Minibinder variants against the FAD assembly factor SdhE

The target is SdhE from Alphaproteobacteria, a small protein that helps attach the FAD cofactor to succinate dehydrogenase. The site lies mainly along a helix near its N terminus, and also takes in the following loop and part of another helix.

Target sequence: MTASSETETRRKRLLWRATHRGIKEMDLILGGFVVQHLGGFSEDEITDLERIMEIPDQDMLSWATRQAEVPPEHLSPLLTRILAYTP

Starting binder, 93 residues: PPSHLSPADQRSFLFALDLAEDTLSMVRASDNRAQSRVATRLLRIVHAIRATSESQRIKRLSRRAIRILRRNPMPDEERRDLIDIFGWFALVA

On the target, the main helix presents Glu6, Thr9, Lys12, Arg13, Leu15, Trp16 and Arg17, a mix of polar, charged and hydrophobic side chains. His20 sits in the loop and Glu54 in the other helix. The binder faces this surface with its helices 1 and 4.

All structures and outcomes here are computed, not measured. Each design makes one edit to the reference, meaning the best design so far, and is compared with it. The starting binder is the first reference.

1. In a word, the prediction for Trp88Glu is worse. In the reference, Trp88 on binder helix 4 rests against target Trp16 and His20. With glutamate there, the binder has no reliable placement on the target, so new contacts cannot be read. A small charged group is probably a poor substitute for a broad ring beside two aromatic residues. Trp88 stays.

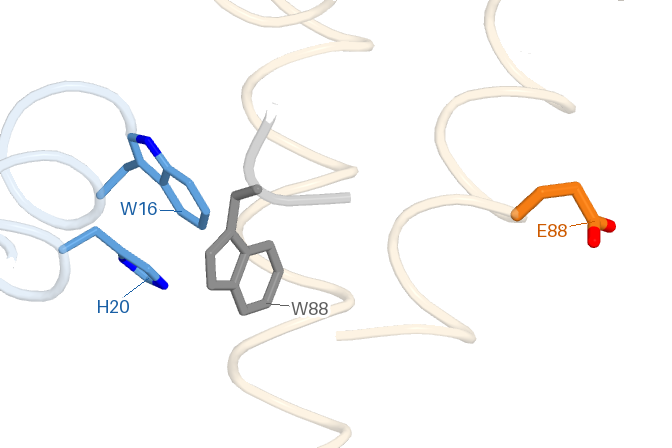
Trp88Glu laid onto the reference pose, with the old side chain in gray, the new one in orange and target Trp16 and His20 in blue. The close-ups each come from a single predicted structure, whose polar contacts are dashed; the text counts only contacts that most of the models share.

2. Predicted outcome of Ile68Leu: it leaves the complex with the target essentially unchanged. Position 68 is on binder helix 3, and neither isoleucine nor leucine keeps up a contact with the target. Exchanging similar hydrophobic side chains away from the interface plausibly disturbs little, and the reference keeps Ile68.

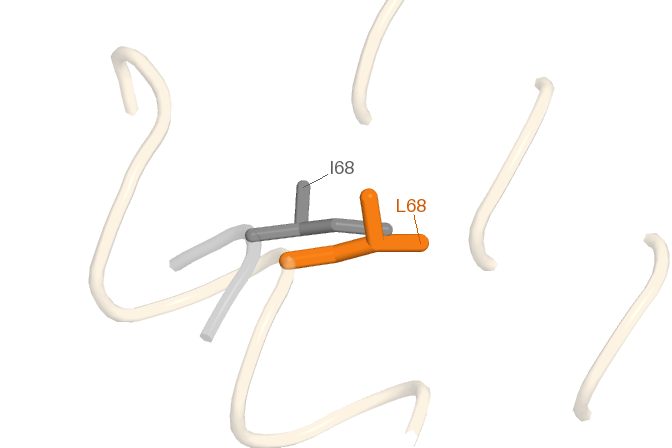
Ile68Leu, with no target residue near enough to be drawn.

3. For the Phe15Gln variant, the computed verdict is a roughly equivalent binder. Phe15, on binder helix 1, lies against target Lys12, Leu15 and Trp16, whereas glutamine makes no lasting contact. Losing that packing would ordinarily carry a cost, and the contacts do not explain why none appears. The edit is not carried forward.

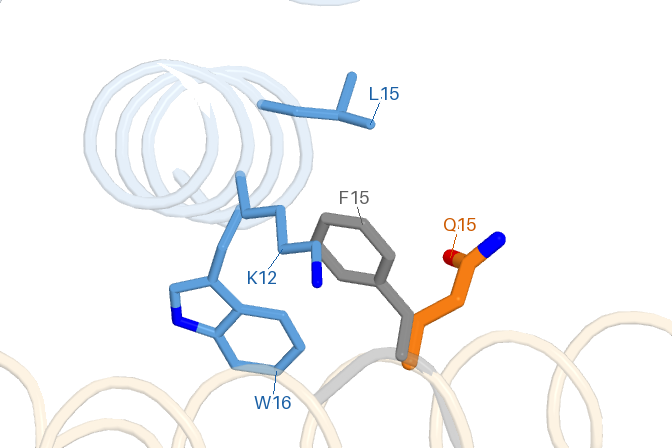
Phe15Gln beside target Lys12, Leu15 and Trp16.

4. With the reference as the baseline, Asp22Val lowers predicted affinity for the target. Asp22 on binder helix 1 forms a salt bridge with target Lys12, and the valine variant has no dependable bound arrangement. Valine cannot pair with the lysine's positive charge, which is a likely reason for the drop. Asp22 stays.

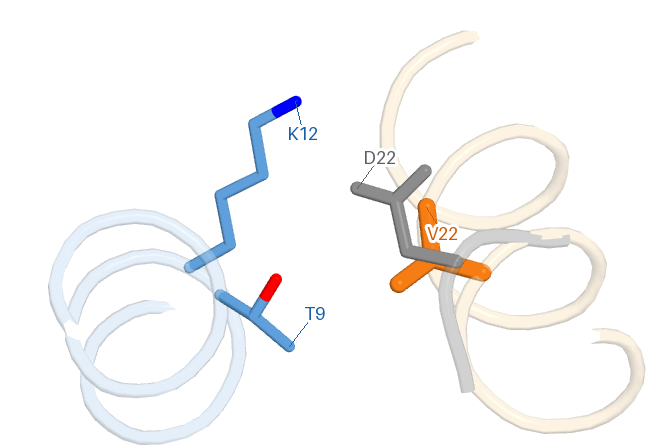
Asp22Val beside target Thr9 and Lys12.

5. Summed up briefly, Trp88Thr is predicted to be far worse. The binder gives up the ring that meets target Trp16 and His20, and its position on the target becomes uncertain. Since uncharged threonine fares badly as well as glutamate, the shared problem appears to be the loss of tryptophan's large packing surface. The reference is unchanged.

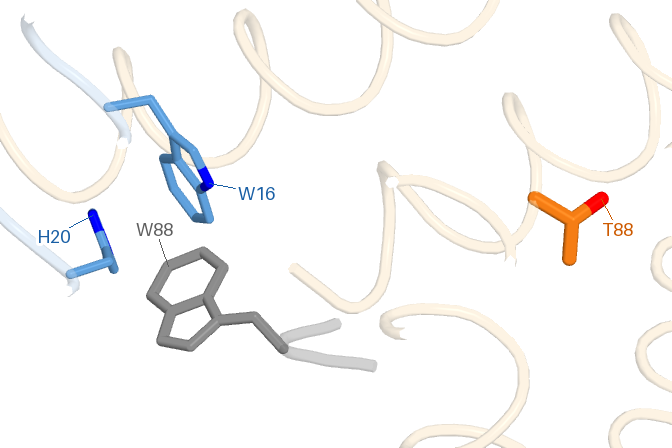
Trp88Thr laid onto the reference pose, with target Trp16 and His20.

6. Modelled outcome of Met26Arg: the complex is about as stable as before. Met26 on binder helix 1 touches target Met1 and Thr9, while arginine finds no consistent partner. This suggests that packing at this end of the site contributes little in the starting binder. Met26 is kept.

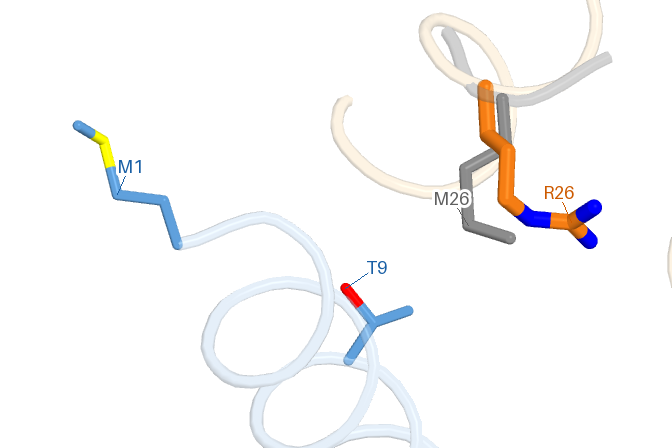
Met26Arg beside target Met1 and Thr9.

7. For the Ala16Gly variant, the predicted verdict is a greatly improved binder. Ala16 on binder helix 1 presses against the target's Trp16, and glycine only grazes that ring. Glycine usually costs helix stability, so a gain with less contact is notable. One possibility is that the alanine methyl group crowds the tryptophan and its removal lets the helix seat better, though the contacts alone do not establish this. The design becomes the reference.

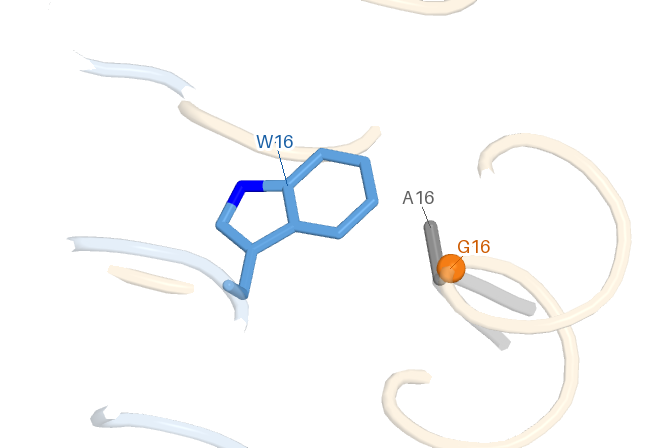
Ala16Gly beside target Trp16.

8. Against the new reference, Asp22Trp sharply lowers predicted affinity. The edit removes the binder's salt bridge to target Lys12, and no trustworthy pose emerges. Both valine and tryptophan take away the negative charge, which points to the charge pair as the useful feature. The bulk of tryptophan may add a further penalty. Asp22 is retained.

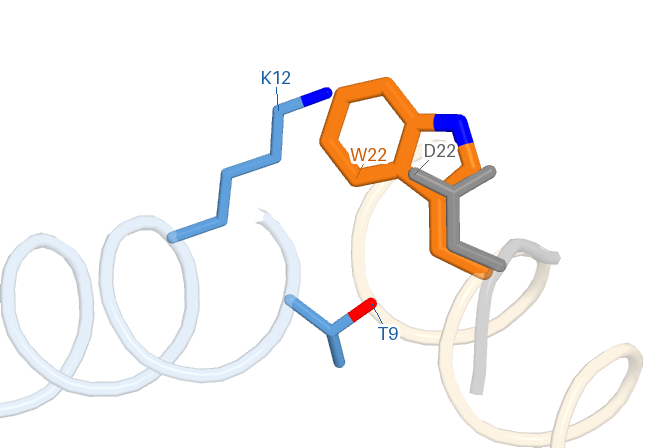
Asp22Trp beside target Thr9 and Lys12.

9. In a word, the prediction for Glu78Asp is better. Glu78 on binder helix 4 makes only glancing contact with target Arg13, but aspartate forms a salt bridge with it. The charge is the same and the side chain is one methylene shorter, so the gain probably comes from a better placed, less mobile carboxylate. The reference now carries Gly16 and Asp78.

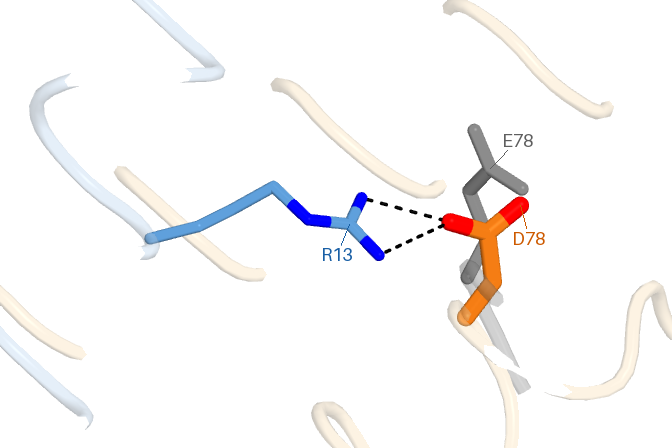
Glu78Asp beside target Arg13.

10. Predicted outcome of Phe15Ile: it strongly destabilizes the complex. Where phenylalanine spans target Lys12, Leu15 and Trp16, isoleucine reaches only Leu15. Binder Met26 also loses the packing it has in the current reference, against target Glu6 and Thr9, and binder Asp78 loses its salt bridge to target Arg13. These distant losses suggest that the shorter, branched side chain alters how the whole binder sits. Phe15 stays.

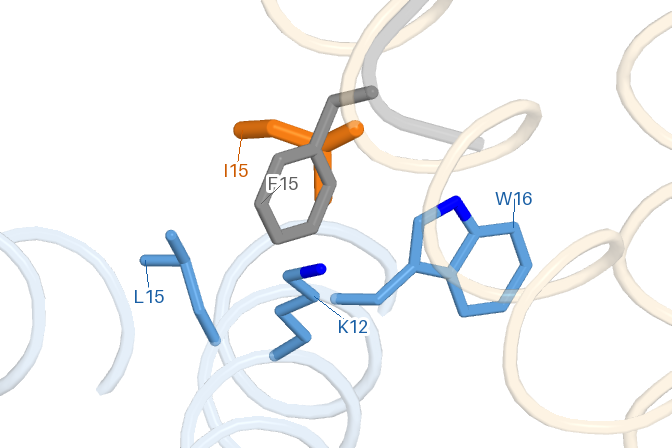
Phe15Ile beside target Lys12, Leu15 and Trp16.

11. For the Phe15Tyr variant, the computed verdict is an impaired binder. Tyrosine preserves the packing against target Lys12 and Leu15 but not against Trp16. Its only addition is a hydroxyl group, which may shift the ring as it seeks room or a polar partner. The edit is not carried forward.

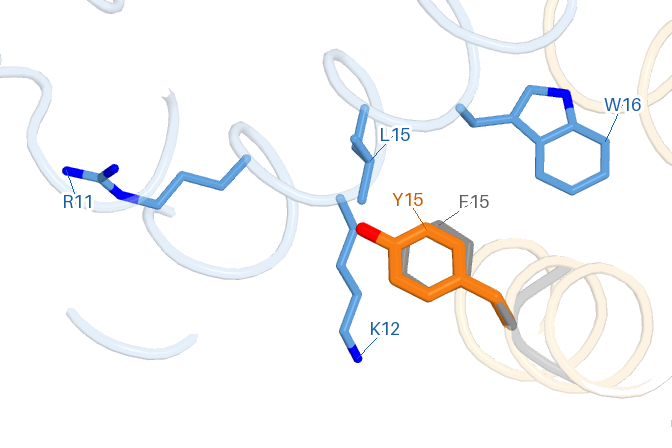
Phe15Tyr beside target Arg11, Lys12, Leu15 and Trp16.

12. Relative to the reference, Phe15Trp greatly lowers expected affinity. Phenylalanine's fit against target Lys12, Leu15 and Trp16 gives way to a complex with no well-defined geometry. The larger double ring may not fit the available space, so aromatic character alone does not seem to be enough. The reference keeps Phe15.

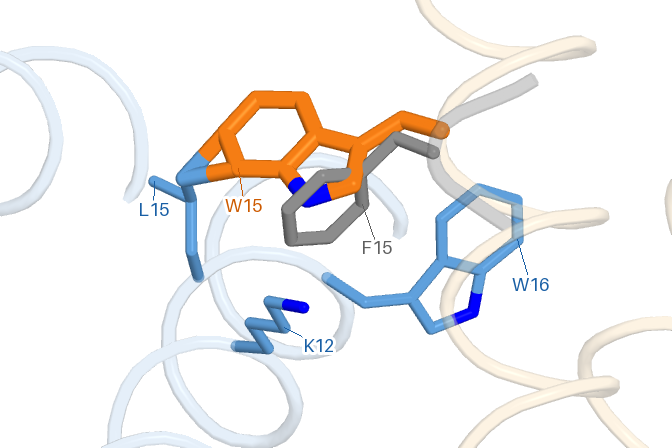
Phe15Trp beside target Lys12, Leu15 and Trp16.

13. Put briefly, Ser12Tyr is predicted to be much worse. Ser12 on binder helix 1 only brushes target Trp16 and His20, while tyrosine lies against target Thr19 and His20. The added contact does not itself explain the drop. A large ring here may prop the helix away from its preferred position, in keeping with the benefit of a smaller residue one turn along at binder position 16. Ser12 stays.

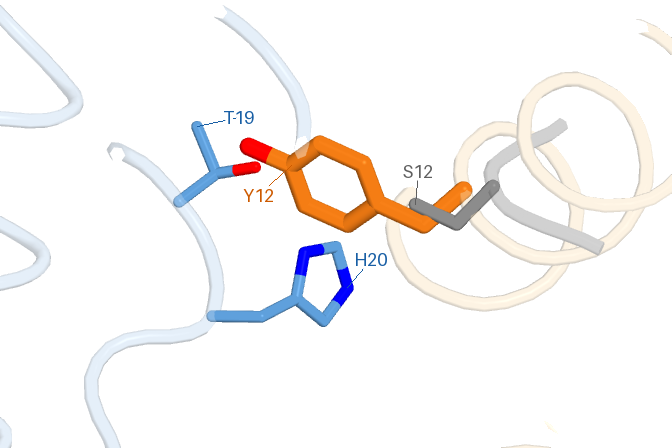
Ser12Tyr beside target Thr19 and His20.

14. Modelled outcome of Phe15Val: the complex is far less stable. Valine holds on to target Leu15 but gives up Lys12 and Trp16, and binder Met26 no longer meets target Glu6. Like isoleucine, valine is hydrophobic but seems to lack the reach and flat face needed to cover this patch. The edit is set aside.

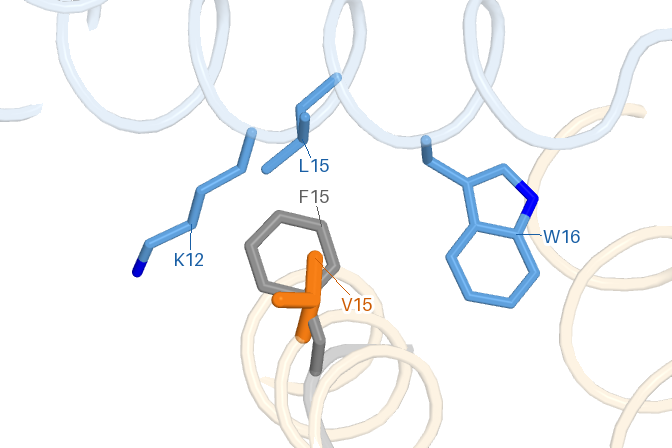
Phe15Val beside target Lys12, Leu15 and Trp16.

15. For the Leu91Arg variant, the predicted verdict is a comparable binder. Position 91 is near the end of binder helix 4, and neither side chain engages the target in a sustained way. That probably explains why an added positive charge is tolerated despite the basic residues of the site. Leu91 is kept.

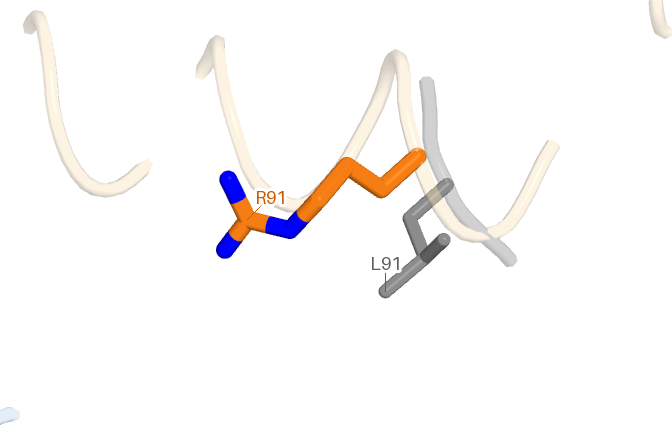
Leu91Arg, with no target residue within drawing range.

16. With the reference as the baseline, Phe15Glu steeply lowers predicted affinity. The ring that covers target Lys12, Leu15 and Trp16 is gone, and the binder cannot be placed with any certainty. Glutamate could in principle pair with the lysine, but it is likely a poor match for the hydrophobic leucine and tryptophan. Phe15 remains.

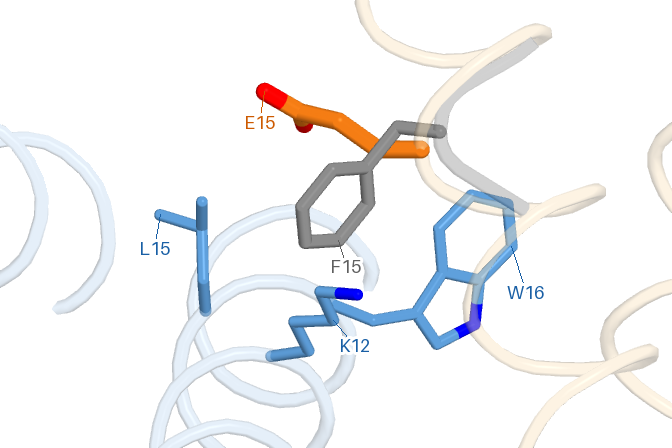
Phe15Glu beside target Lys12, Leu15 and Trp16.

17. In short, the prediction for Phe15Arg is far worse. Arginine retains only target Leu15 from phenylalanine's partners, and the salt bridge from binder Asp78 to target Arg13 disappears. A flexible, positively charged side chain probably packs less well than the ring and may be repelled by target Lys12. The reference is unchanged.

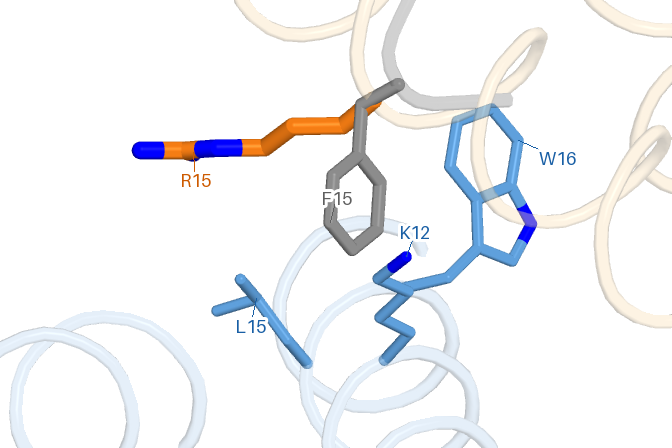
Phe15Arg beside target Lys12, Leu15 and Trp16.

18. Computed outcome of Thr23Ile: it stabilizes the complex with the target. Thr23 on binder helix 1 just skims target Thr9 and Arg13, whereas isoleucine settles against Arg13. Arginine has a hydrocarbon stem below its charged tip, and the larger nonpolar side chain plausibly covers it better. This design becomes the reference.

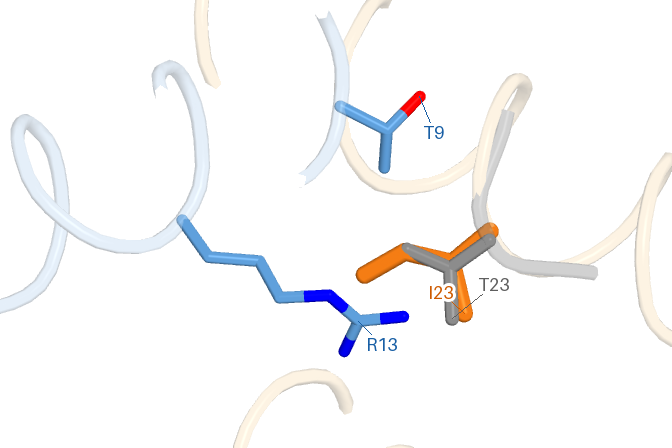
Thr23Ile beside target Thr9 and Arg13.

The best design overall is design 18, which combines Ala16Gly, Thr23Ile and Glu78Asp. It is predicted to bind far better than the starting binder, and its interface is modelled with confidence.

Final binder sequence: PPSHLSPADQRSFLFGLDLAEDILSMVRASDNRAQSRVATRLLRIVHAIRATSESQRIKRLSRRAIRILRRNPMPDEDRRDLIDIFGWFALVA

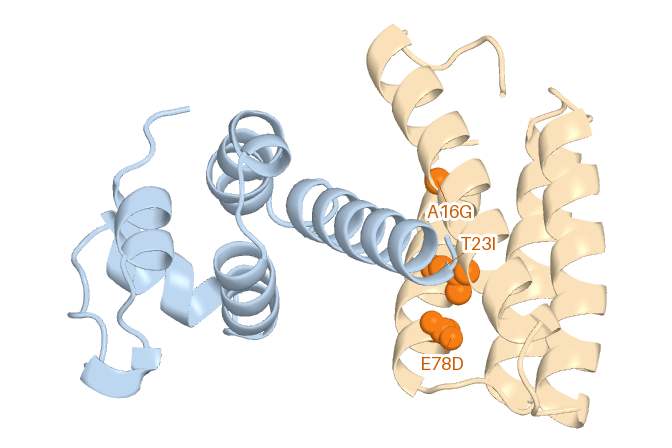
The whole final complex, with the target in pale blue, the binder in pale orange and the edits Ala16Gly, Thr23Ile and Glu78Asp as orange spheres.

The predictions favor a binder that surrounds target Trp16 with well-fitted hydrophobic side chains. Binder Phe15 and Leu19 do this from helix 1, and Ile85 and Trp88 from helix 4, with Trp88 also reaching target His20. Position 88 appears to need a large ring. At position 15, phenylalanine outranks every alternative tried once Gly16 and Asp78 are present. Glutamine is tolerated there in the starting binder, so this preference may depend on the rest of the interface. Nearby, small residues are favored, with glycine at binder position 16 and serine at 12.

Around this patch, the predictions favor complementary charges. Binder Asp22 pairs with target Lys12, Asp78 with target Arg13, Glu77 with target Arg17, and Asp81 with both arginines, while binder Arg80 pairs with target Glu54. Binder Ile23 adds nonpolar packing against target Arg13, and binder Met26 covers target Glu6 and Thr9, although replacing it makes little difference in the starting binder. Binder positions 19, 77, 80, 81 and 85 are never edited, so their roles rest on modelled contacts alone.

The changes to avoid, by these predictions, are a hydrophobic residue in place of the acid at binder position 22, a smaller polar residue at 88, a bulky ring at 12 and, in the improved interface, a change of size, shape or charge at 15. The edits at 68 and 91, which make no steady contact with the target, bring no predicted gain.